# Side-chain swaps in a minibinder against a bacterial response regulatory domain

The target was a bacterial response regulatory domain-containing protein.

Target sequence: MIRERARETVLRKVLIADPKMALPDELSTFFQKRDITIIGVANMKETLLTLQKDAVDVMILGSSMLGEDCSLIPIVKGIQHSIPIIVCADVNSPELERCARQKGIFFYHIKSFGNQDLEMAIEGALQKSSRQ

Starting binder, the first template: SLEEEINSLFYVLEIILKFRNSGGDDYSALMEMIKAFLSPELYEEIEESVEEYGKDYPDYFDVIIEFLEELIEILEEEEEAQ

In silico complex, binder last:
């Protein structure tokens, strides 16, 4: 019991909701070194069913998953109020960034800027998350 | 299966209640979520119900919740008949 409890407390989960997300070797290594479990989903239904089954510490949303008016963000927050959300945009769009920021995200990442700032954002989000 | 459909509808209801209780009031977001779980035919019926009763209801959530509860009852009766 104590070991299983400690493992659950140490094992952190990141949900990646992006049908286009391919994890570069650098990012995969980042997760492996930190014993972070990755759950991948490709649509809103899979996202919601996963949040029902698993405690998720950080959510990474591809911009294609946001839906009209960034609607996935408030839905997810309705299920897990304090979950830090990182949006990963395929193309820089000031309108999309404004939309996402208004719904209350942790960080807005542009995929073409490379992985370093994304990795820092993930670490910051994990630090902020109180979910285990 | 019919059991899986029923369980999904109960989960949709749970999400709707949590969203409202947290102060959520985004009709578009709610309908996108419902669209993800229901057939196009059922989604259209909910949309029509909200339009028909929404102007006379202080809270469109109640229209949607009542529709989903009735649907669950119908499906549960169908499951018992199997």
């Amino acid at each position: 019991m104590i070991r299983e409890r400690a493992r659950e407390t140490v094992l952190r989960k990141v949900l990646i909701a992006d049908p286009k997300m391919a994890l570069p070797d650098e990012l995969s290594t980042f997760f492996q070194k930190r014993d972070i479990t990755i759950i991948g989903v490709a649509n809103m239904k899979e996202t919601l069913l996963t949040l029902q089954k698993d405690a998720v510490d950080v959510m990474i949303l591809g911009s294609s998953m946001l839906g009209e008016d960034c609607s996935l963000i408030p839905i997810v927050k309705g299920i897990q109020h304090s979950i830090p959300i990182i949006v990963c945009a395929d193309v820089n769009s000031p309108e999309l960034e404004r939309c996402a920021r208004q719904k209350g995200i942790f960080f807005y990442h542009i995929k073409s800027f490379g992985n370093q700032d994304l990795e820092m954002a993930i670490e910051g989000a994990l630090q902020k998350s109180s979910r285990q | 299966s019919l059991e899986e459909e029923i369980n999904s509808l109960f989960y949709v209801l749970e999400i709707i209640l949590k969203f409202r209780n947290s102060g959520g009031d985004d009709y578009s977001a709610l309908m996108e979520m419902i669209k993800a779980f229901l057939s196009p035919e059922l989604y259209e019926e909910i949309e029509e119900s909200v339009e028909e009763y929404g102007k006379d209801y202080p809270d469109y959530f109640d229209v949607i919740i009542e529709f989903l509860e009735e649907l669950i009852e119908i499906l549960e009766e169908e499951e018992e008949a199997q």

Every structure and outcome here was computed, and none was measured in an experiment.

## Step 1: Ala29 to Val, Ala36 to Gly, Phe37 to Ala

Computed against the template, these three swaps were strongly negative for binding. In the binder's second helix, Ala29 had met target Ser71 and Ile75, Ala36 target Met44 and Lys45, and Phe37 target Lys45, Leu48 and Leu49. The variant had no reliable placement on the target. Removing the ring and loosening the helix with glycine could both have contributed.

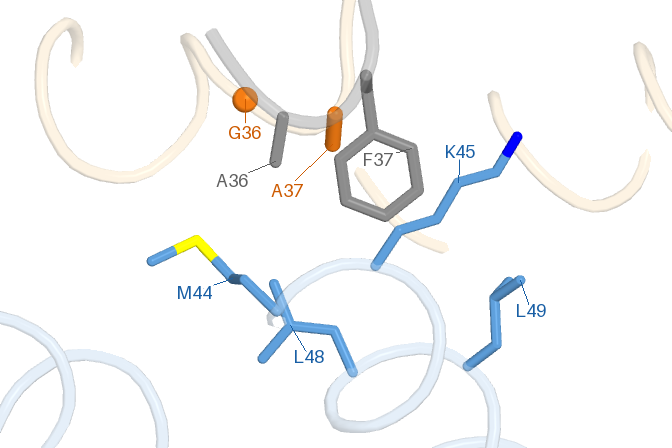
Binder Phe37 to Ala and Ala36 to Gly, with old side chains in gray, new ones in orange, and target Met44, Lys45, Leu48 and Leu49 in blue. In every panel, a dashed line is a polar contact in that particular model; the text follows the consensus of the predictions, so the two can differ.

## Step 2: Phe19 to Ile, Met33 to Leu, Phe37 to His

With these swaps applied, binding was predicted to weaken. Phe19, in the binder's first helix, had rested on target Pro74, and Met33, in the second, on target Leu48 and Ile75. Two greasy contacts changed shape while position 37 became more polar. The resulting complex was too uncertain to show which mattered.

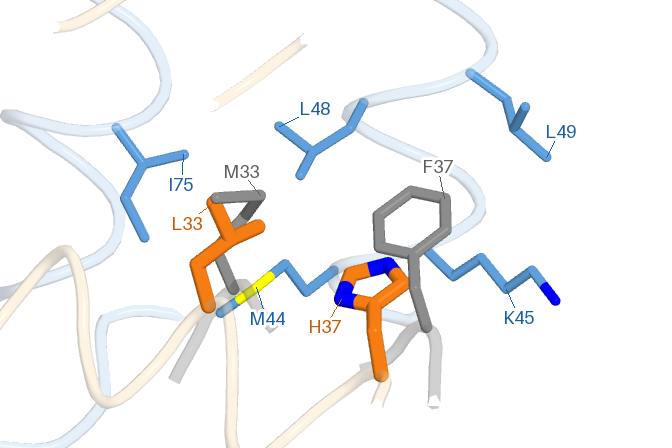
Binder Phe37 to His and Met33 to Leu beside target Lys45, Leu48, Leu49 and Ile75.

## Step 3: Tyr11 to Thr

This swap left the binder predicted to hold about as tightly as before. Tyr11, in the first helix, had lain against target Leu48, Leu49 and Gln52 and hydrogen-bonded to the Leu48 backbone. Threonine only grazed Leu49, and binder Met33 lost Leu48. However, binder Glu14 and Lys18 gained hydrogen bonds to target Gln52, which may have compensated. The template kept its tyrosine.

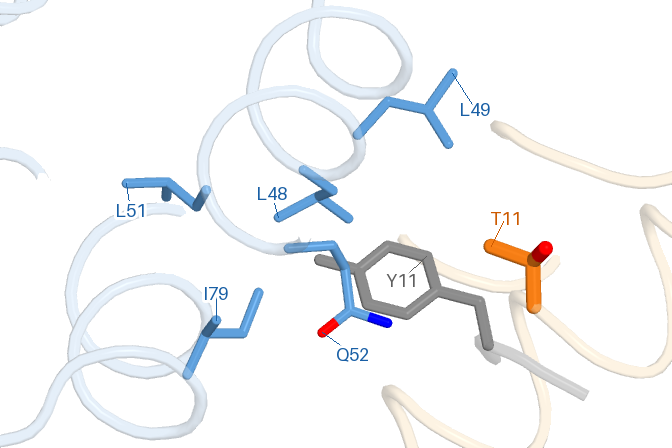
Binder Tyr11 to Thr beside target Leu48, Leu49 and Gln52.

## Step 4: Ala36 to Gln

The computed effect of this swap was strongly unfavorable. Alanine's methyl group had sat against target Met44 and Lys45, and with glutamine no dependable binding mode emerged. I suspect the helix ran too close to the target there to admit a longer, polar side chain.

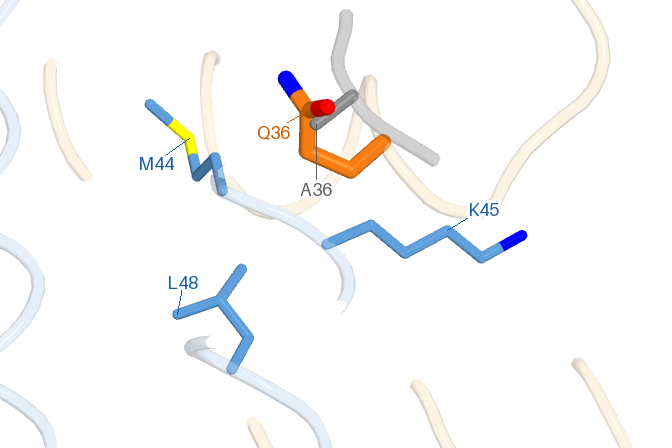
Binder Ala36 to Gln beside target Met44, Lys45 and Leu48.

## Step 5: Tyr11 to Ile, Met33 to Ala, Phe37 to Trp

When these swaps were made, the modelled binding weakened sharply, and the binder's position became uncertain. All three original side chains had touched target Leu48. Alanine probably left a gap and tryptophan may have crowded the surface, but their effects could not be separated.

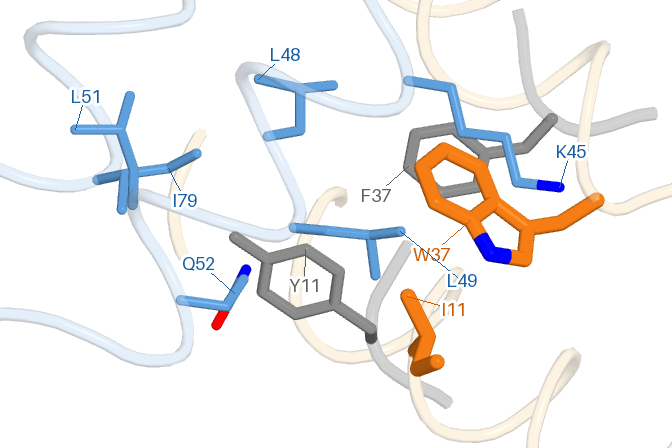
Binder Phe37 to Trp and Tyr11 to Ile beside target Lys45, Leu48, Leu49 and Gln52.

## Step 6: Phe19 to Lys, Glu32 to Ser, Ala36 to Pro

This trio was expected to bind far less tightly, and no convincing complex formed. Serine removed the binder's negative charge at Glu32, which had sat near target Glu68. Any relief was presumably outweighed by putting a charge beside target Pro74, a proline into the second helix, or both.

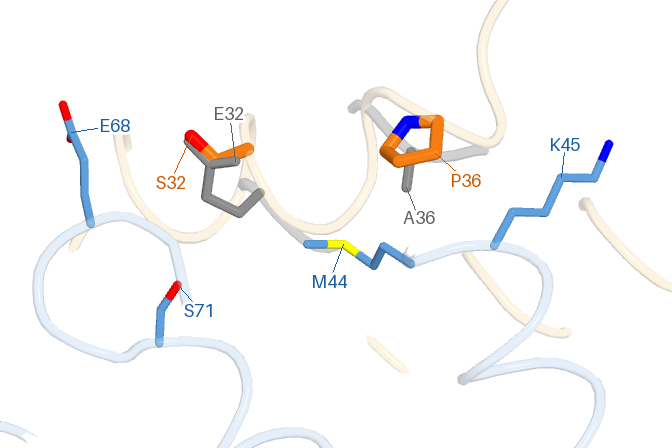
Binder Ala36 to Pro and Glu32 to Ser beside target Met44, Lys45, Glu68 and Ser71.

## Step 7: Asn21 to Arg, Ala29 to Glu, Phe37 to Met

Against the template, this combination was computed to be much worse for binding. Binder Asn21 had made no consistent contact, whereas Ala29 had faced target Ser71 and Ile75, and Phe37 the patch around target Leu48. With no trustworthy arrangement to inspect, the loss could not be assigned to one swap.

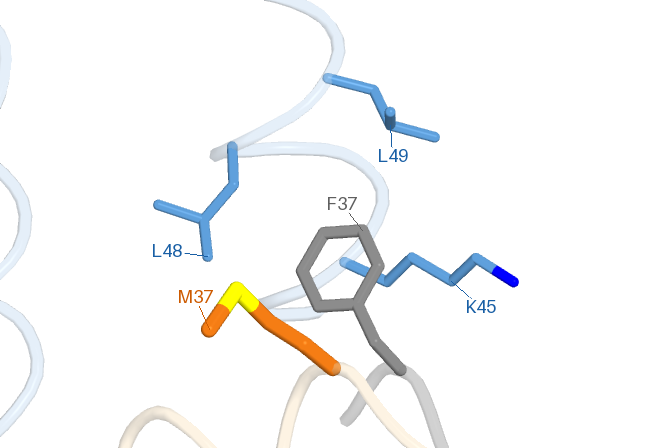
Binder Phe37 to Met, overlaid on the template's pose, beside target Lys45, Leu48 and Leu49.

## Step 8: Ala29 to Glu

With this swap alone, predicted binding fell steeply, and the binder again lacked a settled position. Glutamate probably forced a larger, charged group into the close contact with target Ser71 and Ile75. It could have accounted for the previous step's loss, which therefore said little about methionine at 37.

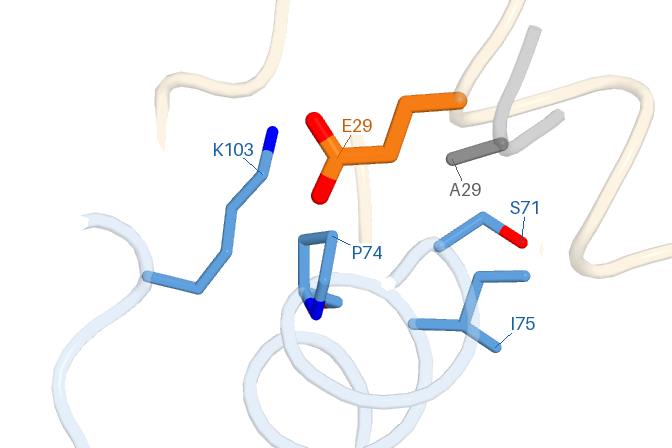
Binder Ala29 to Glu, overlaid on the template's pose, beside target Ser71, Pro74 and Ile75.

## Step 9: Asp26 to Met, Ala29 to Gly, Phe37 to Tyr

These swaps left a binder predicted to hold far more weakly, in no well-defined orientation. Asp26, in a binder loop, had formed a salt bridge with target Lys103 while sitting near the like charge of target Asp69. Methionine removed both interactions, glycine removed the methyl facing target Ile75, and tyrosine added a hydroxyl near the target's leucines. Any of these might have hurt.

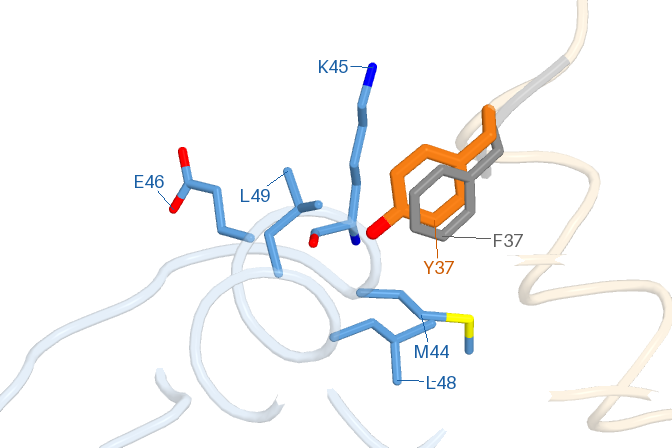
Binder Phe37 to Tyr, overlaid on the template's pose, beside target Lys45, Leu48 and Leu49.

## Step 10: Met33 to Phe

In the calculation, this swap was heavily negative for binding. Binder Met33 had bridged target Leu48 and Ile75, and the phenylalanine variant could not be placed reliably. Both residues are hydrophobic, so shape was the likely problem: a rigid ring cannot bend to fit as methionine can.

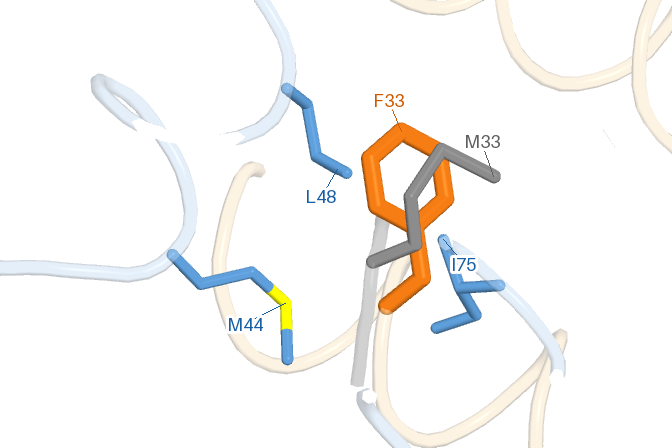
Binder Met33 to Phe beside target Met44, Leu48 and Ile75.

## Step 11: Phe19 to Lys

Applied by itself, this swap was predicted to weaken binding greatly, and it left the complex ill-defined. The binder's ring had covered target Pro74, a common pairing of aromatic and proline faces. Lysine presumably offered a poorer surface and brought a charge that was costly to bury.

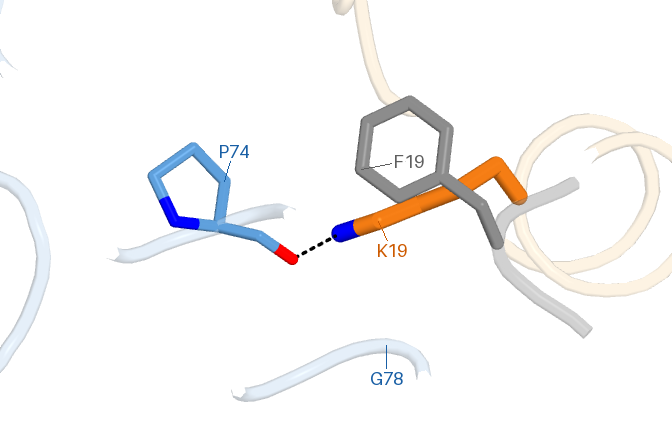
Binder Phe19 to Lys beside target Pro74 and Gly78.

## Step 12: Ile15 to Val, Phe19 to Lys, Glu32 to Val

This variant was expected to bind much less tightly and had no credible docking arrangement. Ile15, in the binder's first helix, had touched target Ile79, and Glu32 had neighbored target Glu68. Since Phe19 to Lys was already damaging alone, neither valine could be judged.

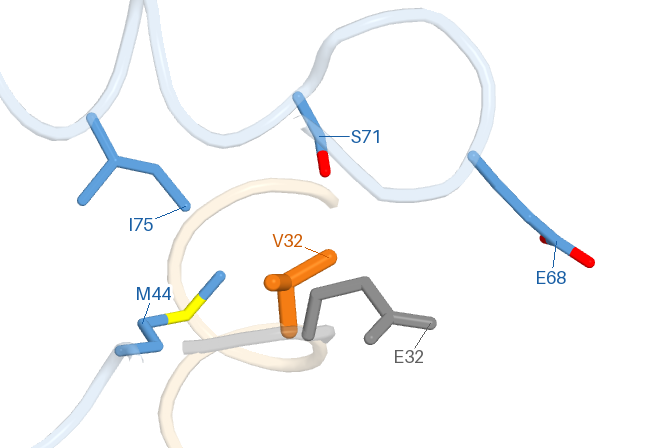
Binder Glu32 to Val beside target Met44, Glu68, Ser71 and Ile75.

## Step 13: Val12 to Leu, Glu32 to Met, Phe37 to Met

Computed against the template, these swaps were positive for binding. Where binder Glu32 had faced the like charge of target Glu68, Met32 lay against target Met44, Gly67 and Ser71. Met37 kept only Leu48 of the ring's former partners, and binder Met33 lost Leu48. Position 12 made no consistent contact before or after.

Trading repulsion for packing at 32 seemed the likeliest source of the gain, though no variant isolated it. All three swaps went into the new template.

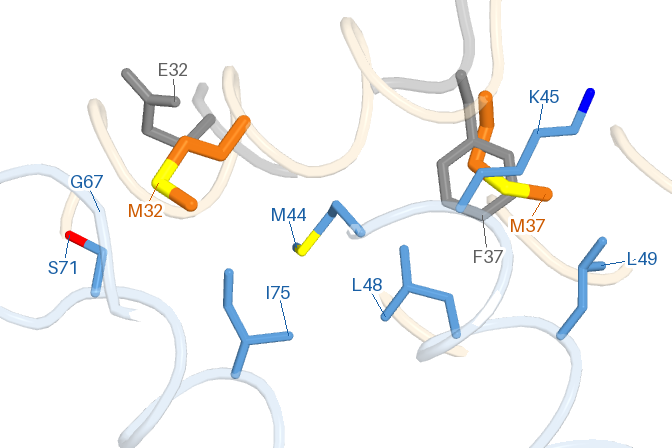
Binder Glu32 to Met and Phe37 to Met beside target Met44, Leu48, Gly67 and Ser71.

## Step 14: Ile15 to Leu

With this swap, the hold on the target was predicted to weaken. Leucine touched target Leu48 and Ile79, just as isoleucine had in the new template, but binder Tyr11 lost its packing against Leu48. The different branching may have nudged that neighbor, although the contacts explained little else.

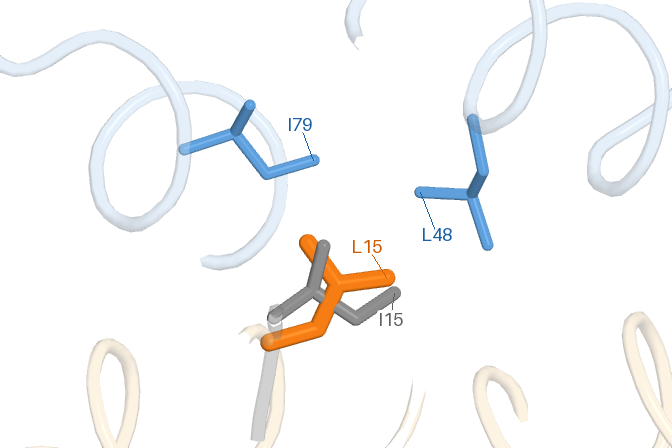
Binder Ile15 to Leu beside target Leu48 and Ile79.

## Step 15: Met33 to Gln

This swap left the modelled binding far weaker, with no secure placement of the binder. Met33 had still been resting on target Ile75. Glutamine has a similar reach but ends in a polar amide. Taken with the phenylalanine result, this suggested that the site needed both a nonpolar surface and a slender shape.

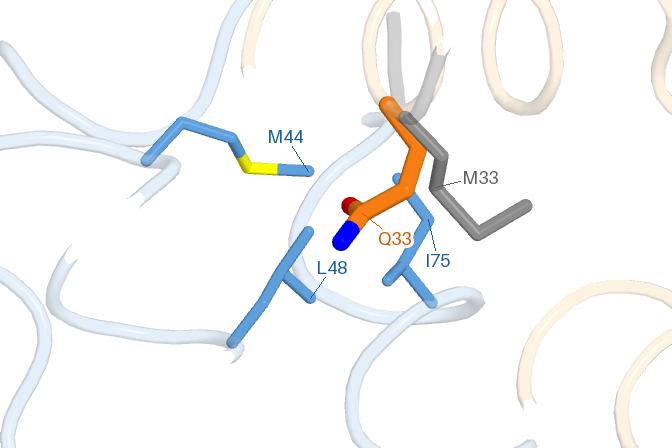
Binder Met33 to Gln, overlaid on the template's pose, beside target Met44, Leu48 and Ile75.

## Step 16: Ile15 to Pro

The computed effect of this swap was favorable for binding. Proline kept the contacts with target Leu48 and Ile79 and added Gln52. Binder Tyr11 gave up its packing and hydrogen bond at Leu48, but gained a backbone hydrogen bond to target Gln52 and contact with Lys53. Binder Met32 also reached target Leu72.

Proline usually strains a helix, but here its compact ring may have let the binder settle differently against the target. Pro15 joined the template.

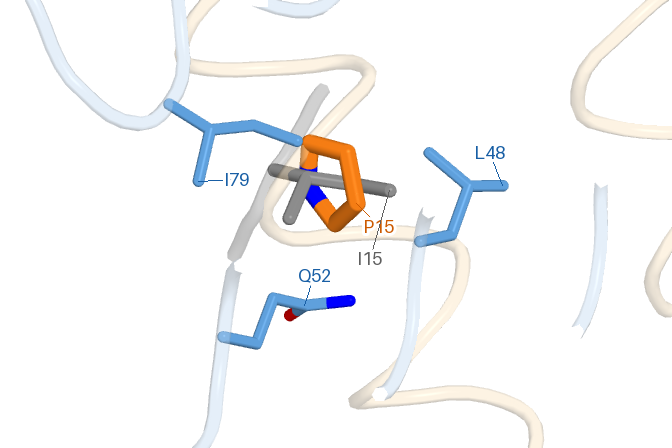
Binder Ile15 to Pro beside target Leu48, Gln52 and Ile79.

## Step 17: Pro15 to Trp

When this swap was applied, predicted binding dropped sharply and the complex lost definition. Proline had nestled among target Leu48, Gln52 and Ile79. Tryptophan was probably too bulky for that space, and it also removed whatever backbone shape proline had imposed.

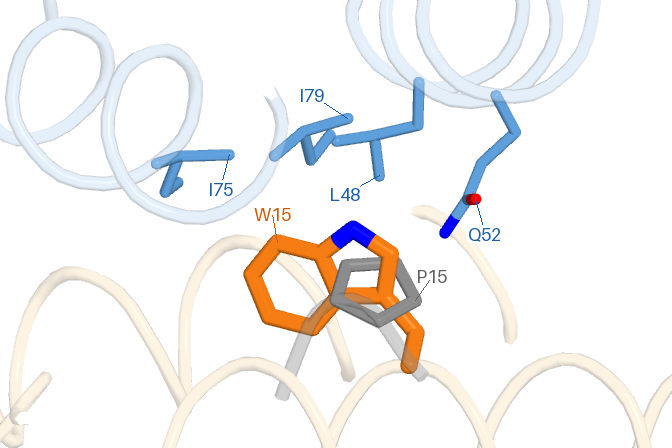
Binder Pro15 to Trp beside target Leu48, Gln52, Ile75 and Ile79.

## Step 18: Glu14 to Ala, Pro15 to Lys, Met37 to Leu

Together these swaps were expected to leave the binder far weaker, and it found no dependable position. Binder Glu14 had only brushed target Gln52, while Met37 now lay against target Lys45 and Leu48. A charged lysine at 15, between target Leu48 and Ile79, was my main suspect, but it was never tested alone.

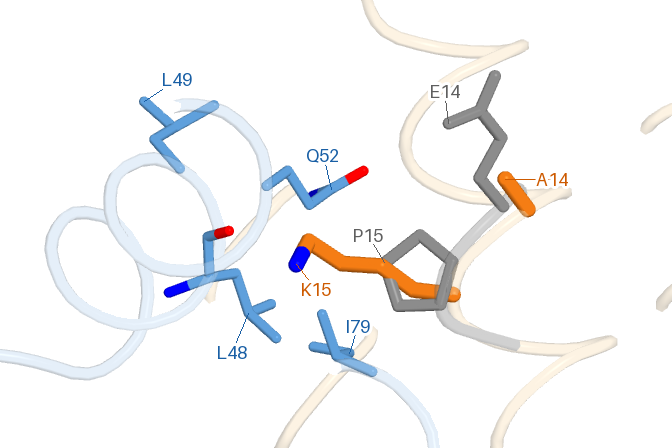
Binder Glu14 to Ala and Pro15 to Lys, overlaid on the template's pose, beside target Leu48, Gln52 and Ile79.

## The final design and what the target favored

The best design came from step 16 and carried Val12 to Leu, Ile15 to Pro, Glu32 to Met and Phe37 to Met. It was predicted to bind far better than the starting binder, with a confidently modelled interface.

Final sequence: SLEEEINSLFYLLEPILKFRNSGGDDYSALMMMIKAMLSPELYEEIEESVEEYGKDYPDYFDVIIEFLEELIEILEEEEEAQ

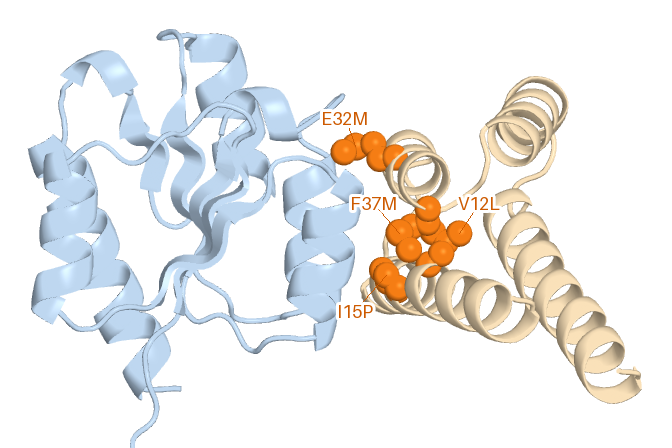
The whole final complex, with the target in pale blue, the binder in pale orange and side chains that differ from the start as orange spheres.

The predictions favored close, nonpolar coverage of target Met44, Leu48, Pro74, Ile75 and Ile79. On the binder's first helix, that meant compact proline at 15 and phenylalanine at 19, over target Pro74 and Ile75. Position 11 was more forgiving, with threonine doing about as well as tyrosine in the starting design.

On the second helix, they favored small alanines at 29 and 36 and a flexible methionine at 33, between target Leu48 and Ile75. Methionines at 32 and 37 extended the patch, though they were supported only as part of a combined change. At the polar rim, binder Asp26 and Ser28 hydrogen-bonded to target Ser71 and Glu68, respectively, but neither was tested alone.

The predictions argued against leucine or tryptophan at 15, lysine at 19, long polar side chains at 29 and 36, and either an aromatic ring or an amide at 33. More tentatively, they favored keeping negative charge at 32 away from target Glu68.